An exposed phenylalanine, on a strand beside a helical surface rich in polar and charged side chains, marked the site addressed on an ABM domain-containing protein from Cryptococcaceae. The binder was a 123-residue nanobody. All structures and effects on binding were computed, not measured.

Target sequence: MSFVKYVAFIAKEGKRQELLDLILQIRDEVLANEPGTKLFHVVVDPENGEIITWQHYENDQALEDRHNGKTHGLWLEKKGELVGSFVSRKLPFA

Starting nanobody: QVQLQESGGGLVQAGGSLRLSCTASGRASSLKDSGWFRQAPGKDREFVAAIPRSGKYTDNAGSVKGRFTISRDNAKNTVYLQMNSLKPEDTAVYYCAASDDYSDLDGGEVDYWGQGTQVTVSS

The two are predicted to dock like this:
């Protein structure tokens, strides 16, 4: 069953652009190498600078593949310096 | 259902070490993420560390990075938190946490909580 991961980030002070660049790098690598990730959209809310992602996964295996991939290792290595807070939700399609 | 039971808490001098264990029972094979949170008196519960079922990439809070190591033994359905170089600021109730999904425990859903184990670091 396919689903969406909705993730919303507030970066640490002065780190928003670096966080955005990292997320975009990860998006590009995931879309190139992980066919179970069908869409990976990144937007920035102009009012508060929040970075929001919509990640469409084909099934649970696709999400597991994300967590076993090198881009996840890169994310975990860097997020502590860049992310102030985030919320992550797994959401079904209507 | 899954039940989580912590052990290994106690009183330790600053600079010392403790190893916490969290054993899952019930349908423990359903767990995808496991980890630890802590809550100091008068503060909000905070994320400490997480480990996926594969063990491949661990997630560690900045305040404990380099001092704490999370690991797991899937044959025993047990997750460990090795806590080294302990400071009085590490004093808290430590909660085992787990999810049936790769939910990024740091910012996502926790499906199961343990009852907590007290760690007290004396100065």
């Amino acid at each position: 069953m396919s689903f969406v991961k909705y993730v919303a980030f507030i970066a640490k002070e002065g780190k928003r652009q670096e966080l955005l660049d990292l997320i975009l790098q990860i998006r590009d690598e995931v879309l190139a190498n992980e066919p179970g990730t069908k869409l990976f959209h990144v937007v920035v809310d102009p009012e508060n600078g929040e970075i929001i992602t919509w990640q469409h996964y084909e099934n649970d295996q696709a999400l597991e593949d994300r967590h076993n991939g090198k881009t996840h290792g890169l994310w975990l290595e860097k997020k502590g310096e860049l992310v102030g807070s985030f919320v992550s939700r797994k959401l079904p399609f209507a | 259902q899954v039940q989580l039971q912590e052990s290994g808490g106690g009183l330790v001098q600053a600079g010392g070490s403790l190893r916490l264990s969290c054993t899952a029972s019930g349908r423990a094979s359903s767990l995808k993420d496991s980890g630890w949170f802590r809550q100091a008196p008068g503060k909000d519960r905070e994320f400490v560390a997480a480990i996926p079922r594969s063990g491949k990439y661990t997630d560690n809070a900045g305040s404990v990075k380099g001092r704490f190591t999370i690991s797991r033994d899937n044959a025993k359905n047990t997750v460990y938190l090795q806590m080294n170089s302990l400071k009085p600021e590490d004093t808290a109730v430590y909660y085992c946490a787990a999810s049936d999904d790769y939910s990024d425990l740091d910012g996502g859903e926790v499906d199961y909580w343990g009852q907590g184990t007290q760690v007290t670091v004396s100065s």

Residues are numbered sequentially along each chain, not by an antibody scheme. The starting nanobody served as the first running best.

The first design combined R53S+K56G in CDR2 with S103G+G107R in CDR3. Binder Lys56 and Gly107 had hydrogen-bonded to the target backbone at Asn68 and Ser88, respectively, while Arg53 and Ser103 made little contact. The affinity prediction was a decline from the running best. Arg107 reached target Gly84 and Phe86 instead of Ser88, and Gly56 only grazed Asn68. Lost backbone bonds may have contributed, although no swap was isolated.

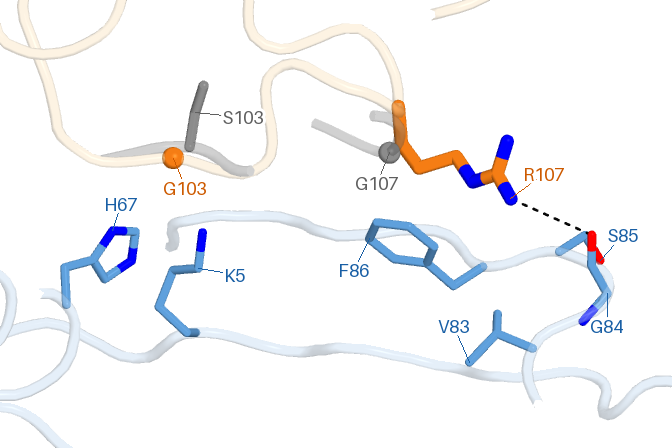
G107R+S103G near target Lys5, His67, Gly84 and Phe86, with old side chains gray, new ones orange and target residues blue. Only one of the repeated predictions is pictured each time, with dashes for its possible hydrogen bonds; the text counts only contacts that most of the models share.

D106E lengthened a CDR3 aspartate that formed a salt bridge with target Lys79 and lay against Phe86. With D106E introduced, predicted affinity rose, and the swap was carried forward. Glu106 kept both contacts, while binder Asp104 settled against target Ser88 and lost its hydrogen bond to His67. The extra methylene may have let the carboxylate reach Lys79 more comfortably.

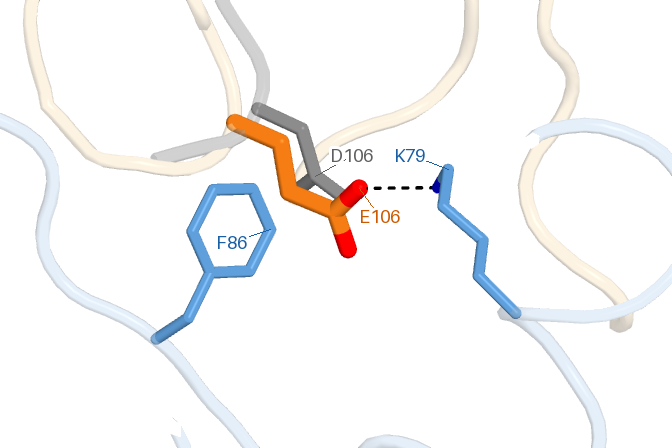
D106E beside target Lys79 and Phe86.

Y102F removed the hydroxyl from a CDR3 tyrosine that rested on target Leu63, Glu64 and His67 and hydrogen-bonded to Glu64. What followed was a large impairment of modelled binding. The variant could not be placed reliably on the target, suggesting that the hydroxyl mattered in this background.

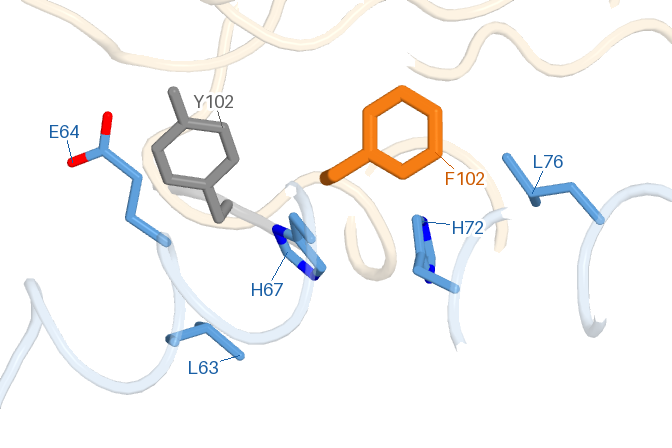
Y102F with target Leu63, Glu64 and His67.

S54Q+Y57E+Y102V+D104N altered both loops. In CDR2, Ser54 had hydrogen-bonded to target Asn68, and Tyr57 had covered Asn68, Gly69, His72 and Gly73. In CDR3, Tyr102 had held the helix around target Glu64, and Asp104 had engaged Lys5, Phe86 and Ser88. Predicted binding strength was far lower than for the running best. No dependable complex emerged, plausibly because two rings and the salt bridge to Lys5 were removed together.

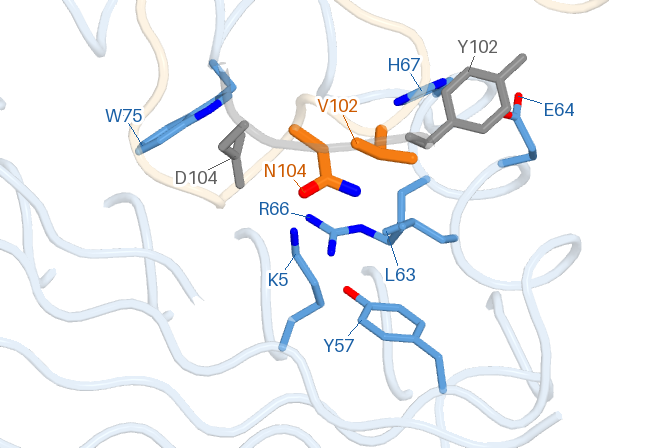
Y102V+D104N near target Lys5, Leu63, Glu64 and His67.

Y57F took the hydroxyl off the binder ring lying across target Asn68, Gly69, His72 and Gly73. For this variant, computed affinity held steady, and the swap was not adopted. Phe57 covered the same residues, so the hydroxyl appeared dispensable.

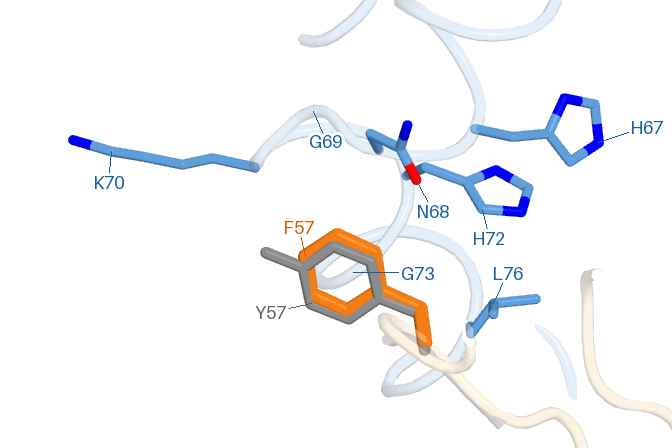
Y57F over target Asn68, Gly69, His72 and Gly73.

D59W replaced a CDR2 aspartate that touched target Leu76 and paired with Lys79. The affinity prediction was a steep decline from the running best. The bound arrangement was uncertain, but an indole cannot form that salt bridge and may have been too bulky for the space.

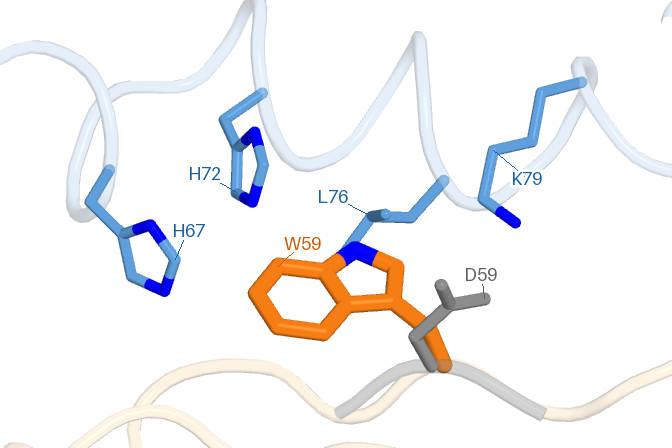
D59W laid onto the earlier design's pose, near target Leu76 and Lys79.

P52R put arginine in place of a CDR2 proline that had no consistent target contact. With P52R introduced, modelled affinity stayed about level, and proline was retained. Arg52 lay against target His67 and hydrogen-bonded to it, and binder Tyr57 and Tyr102 also gained contacts. These additions did not explain the flat result.

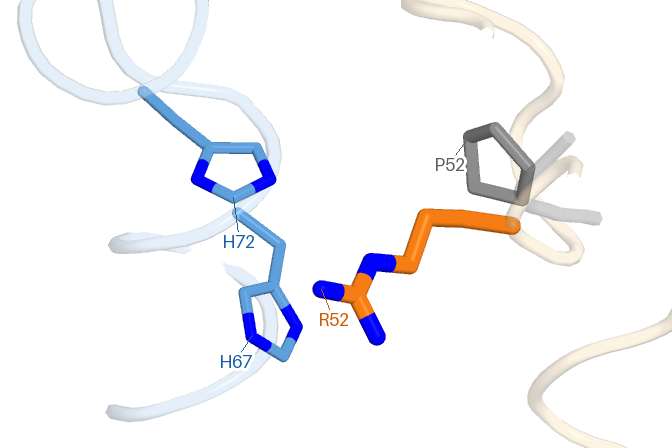
P52R beside target His67 and His72.

The binder was next changed by Y57R, at the ring spanning target Asn68, Gly69, His72 and Gly73. The predicted consequence for binding was severe impairment. No reliable pose was found. A flexible, charged side chain probably suited this glycine-lined patch less well than a neutral one able to lie close to the backbone.

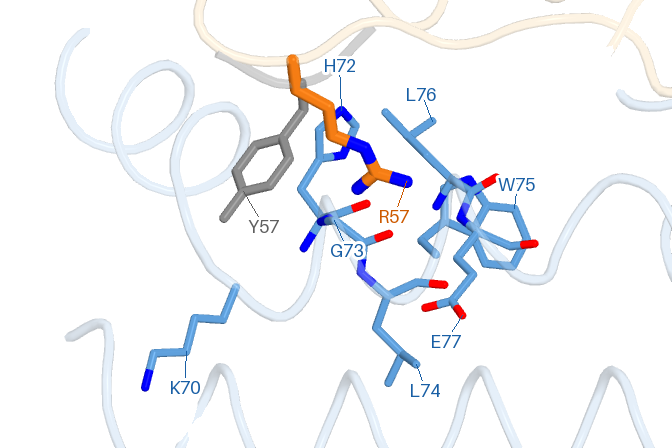
Y57R laid onto the earlier design's pose, near target His72, Gly73 and Leu76.

Y57F+Y102F stripped the hydroxyls from the binder tyrosine over target Gly69 and Gly73 and from the one bonded to Glu64. Computed binding strength was far lower than for the running best. The complex could not be modelled with confidence. Given the single swaps, Y102F was the likely cause.

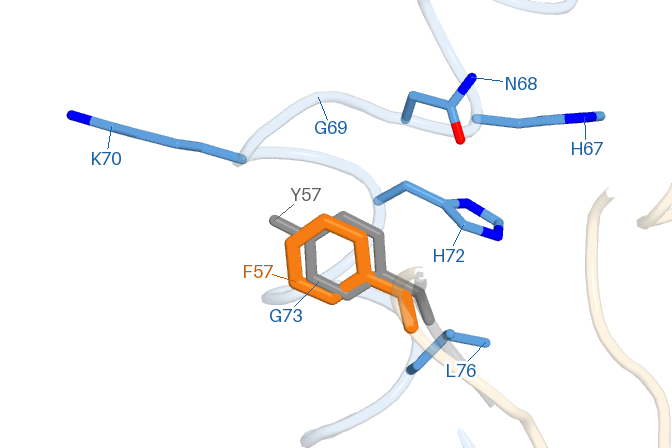
Y57F from the paired swap, with target Asn68, Gly69, His72 and Gly73.

D59E extended the binder aspartate that met target Leu76 and Lys79. For this variant, predicted affinity declined. Glu59 preserved the salt bridge and the Leu76 contact and also packed against Lys79, so the contacts offered no clear explanation. Together with D59W, the result suggested that this position preferred a short side chain.

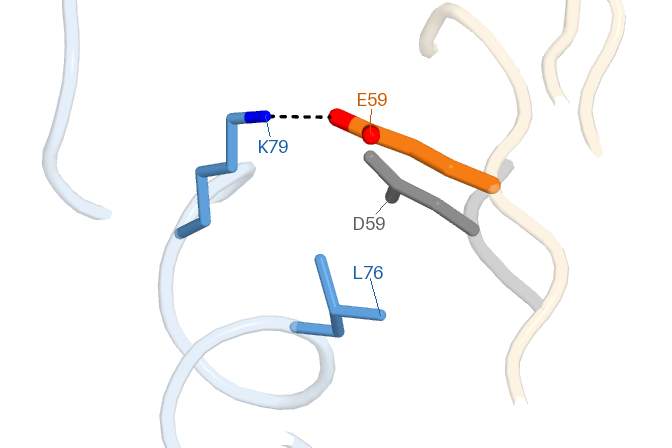
D59E beside target Leu76 and Lys79.

S54N+Y57F changed the binder serine bonded to target Asn68 and the ring covering Asn68, Gly69, His72 and Gly73. The affinity prediction was an improvement, and this design became the running best. Asn54 and Phe57 maintained those contacts, although binder Asp104 no longer rested on target Ser88. Because Y57F alone had been neutral, the gain probably depended on Asn54, whose amide may have met Asn68 with better geometry.

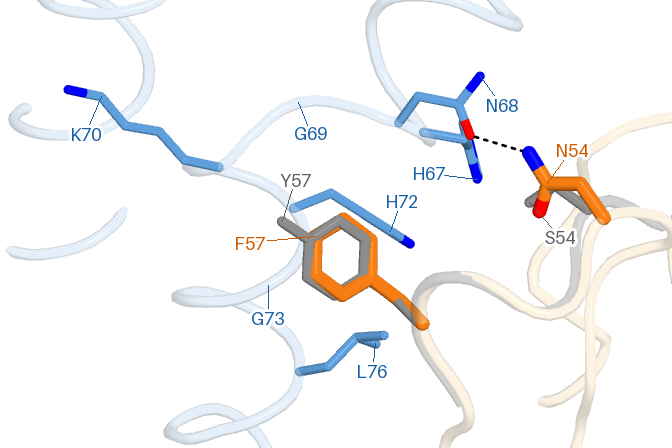
S54N+Y57F near target Asn68, Gly69, His72 and Gly73.

F57Y+Y102H+E106Q+G107D restored the hydroxyl over target Gly73 and replaced three CDR3 residues. Tyr102 had bonded to target Glu64, Glu106 had paired with Lys79, and Gly107 had joined backbones with Ser88. With these swaps introduced, modelled affinity fell sharply. No trustworthy pose remained. The smaller ring, the neutralized acid and the new side chain at position 107 could each have contributed.

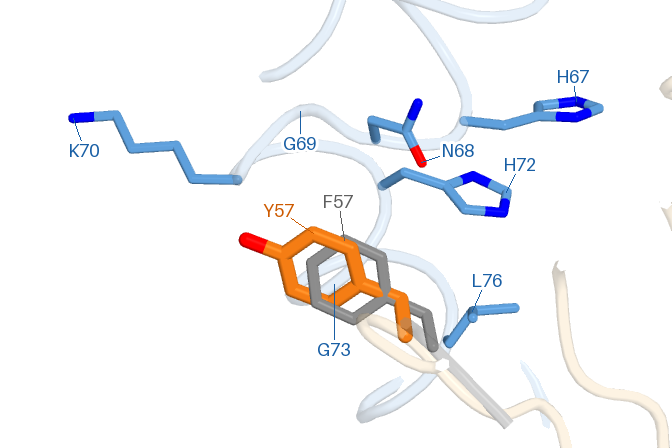
F57Y with target Asn68, Gly69, His72 and Gly73.

Y102N exchanged the binder ring on target Leu63, Glu64 and His67 for a small amide. What followed for predicted binding was impairment. Asn102 still touched Leu63 and Glu64, but lacked the His67 contact, the hydrogen bond to Glu64 and a backbone bond to target Lys5. It was probably too short to span the patch.

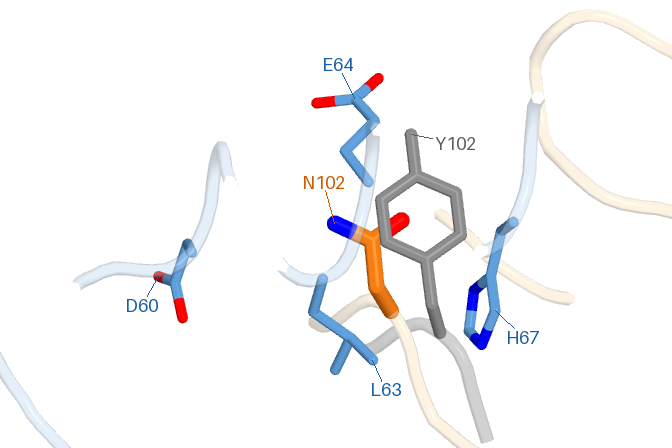
Y102N near target Asp60, Leu63, Glu64 and His67.

Y102G removed the same side chain from target Leu63, Glu64 and His67 altogether. Computed binding strength was lower than for the running best. Gly102 only brushed Leu63 and His67, consistent with a cost from lost packing. The contacts did not explain why glycine and asparagine cost less than phenylalanine had, although the background now differed.

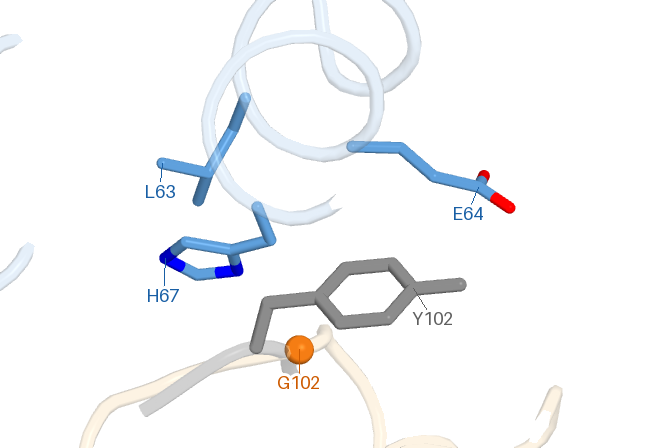
Y102G with target Leu63, Glu64 and His67.

T58W+G107I enlarged a CDR2 threonine that grazed target Leu76 and the CDR3 glycine bonded to the Ser88 backbone. For this variant, predicted affinity declined greatly. Trp58 still only grazed Leu76, Ile107 made no stable contact, and binder Glu106 and Phe57 lost their links to target Lys79 and His72, respectively. The branched isoleucine may have displaced CDR3, though its effect was not separated from that of the tryptophan.

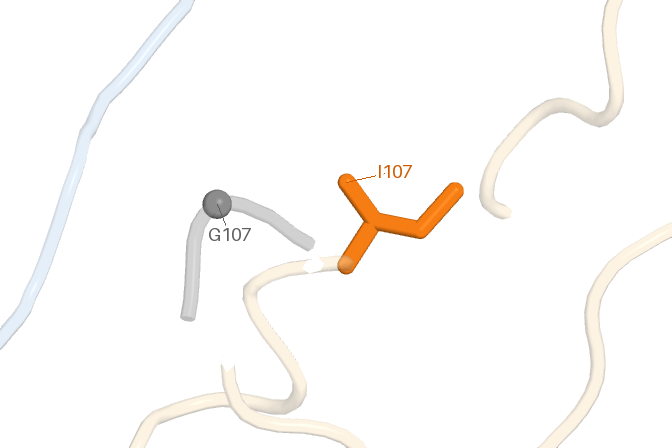
G107I with the old binder laid onto the new pose and no target residue close enough to draw.

D59W+D104H replaced two binder aspartates. Asp59 had engaged target Leu76 and Lys79, whereas Asp104 by now only skimmed His67 and His72. The affinity prediction was a large decline from the running best. The binder had no well-defined placement, as with D59W alone, so that swap may have been enough to cause the loss.

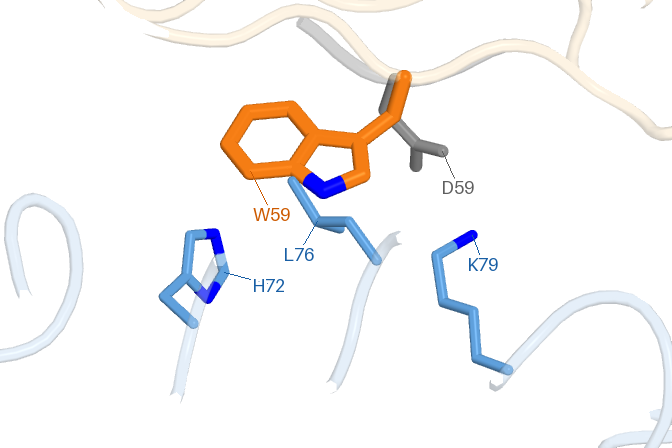
D59W laid onto the earlier design's pose, near target His72, Leu76 and Lys79.

D33S+F57L+D101E+S103A spanned all three loops. Binder Asp33 in CDR1 had no regular contact, Phe57 covered the patch around target Gly73, Asp101 paired with target Lys90, and Ser103 grazed target Lys5. What followed for modelled binding was enhancement, and all four swaps were kept. Leu57 touched Asn68, His72 and Gly73, and Glu101 held Lys90 despite the nearby negative charge of target Asp60. Ser33 and Ala103 made little or no contact.

Elsewhere, binder Asp104 regained its salt bridge to target Lys5 and its hydrogen bond to Ser88, and binder Glu109 came against Lys5. Binder Lys56 released target Asn68, while Tyr102 left Leu63 and no longer hydrogen-bonded to Glu64. Closer engagement of the strands may have outweighed these losses, but no single swap could be credited.

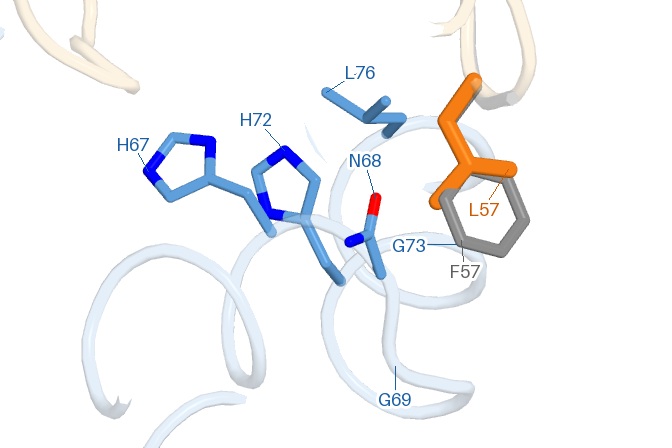
F57L over target Asn68, Gly69, His72 and Gly73.

L57F+Y102F changed the binder leucine on target Asn68, His72 and Gly73 and the tyrosine on Glu64 and His67. Predicted binding strength was about level with the running best, which was retained. Phe57 added target Gly69 and Leu76, binder Lys56 recovered Asn68, and Phe102 kept the tyrosine's contacts. The hydroxyl may have become dispensable once it stopped bonding to Glu64, or the CDR2 gains may have offset its removal.

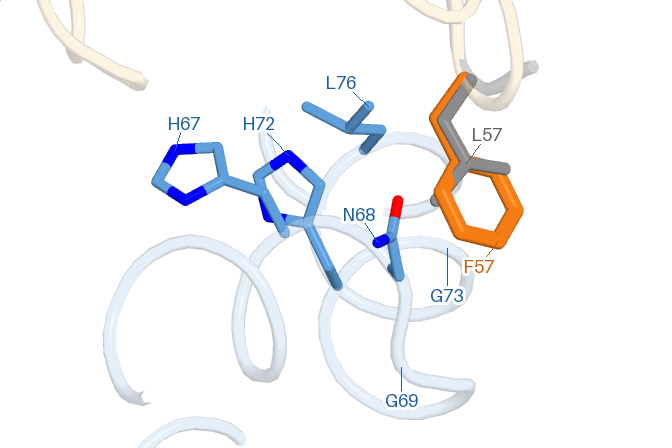
L57F with target Asn68, Gly69, His72, Gly73 and Leu76.

The best design overall carried D33S+S54N+Y57L+D101E+S103A+D106E. It was predicted to bind far better than the starting nanobody, and its interface was modelled with confidence.

Final nanobody: QVQLQESGGGLVQAGGSLRLSCTASGRASSLKSSGWFRQAPGKDREFVAAIPRNGKLTDNAGSVKGRFTISRDNAKNTVYLQMNSLKPEDTAVYYCAASDEYADLEGGEVDYWGQGTQVTVSS

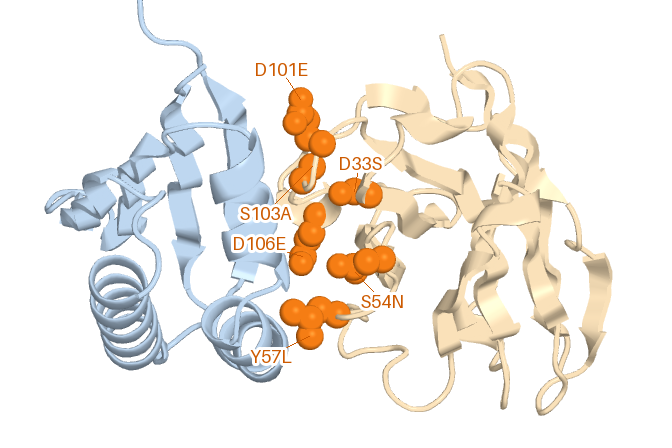
The whole final complex, with the target pale blue, the binder pale orange and side chains that differ from the start as orange spheres.

The predictions favored a binder that met the target's lysines with acids: Asp59 and Glu106 at Lys79, Glu101 at Lys90, and Asp104 and Glu109 at Lys5. Length mattered, with aspartate preferred at binder position 59 and glutamate at 106. Along the target strand, Asp104 and Glu106 also lay against Phe86, and Gly107 paired with the Ser88 backbone. On the helical side, the predictions favored asparagine at binder position 54 to bond with target Asn68, and leucine or a neutral ring at 57 to cover His72 and Gly73. Tyrosine was the safest choice at 102, against target Glu64 and His67, since phenylalanine was tolerated in only one background. They argued against a charge at 57, bulk at 59 and small residues at 102 and, on evidence from combined swaps only, against replacing Gly107.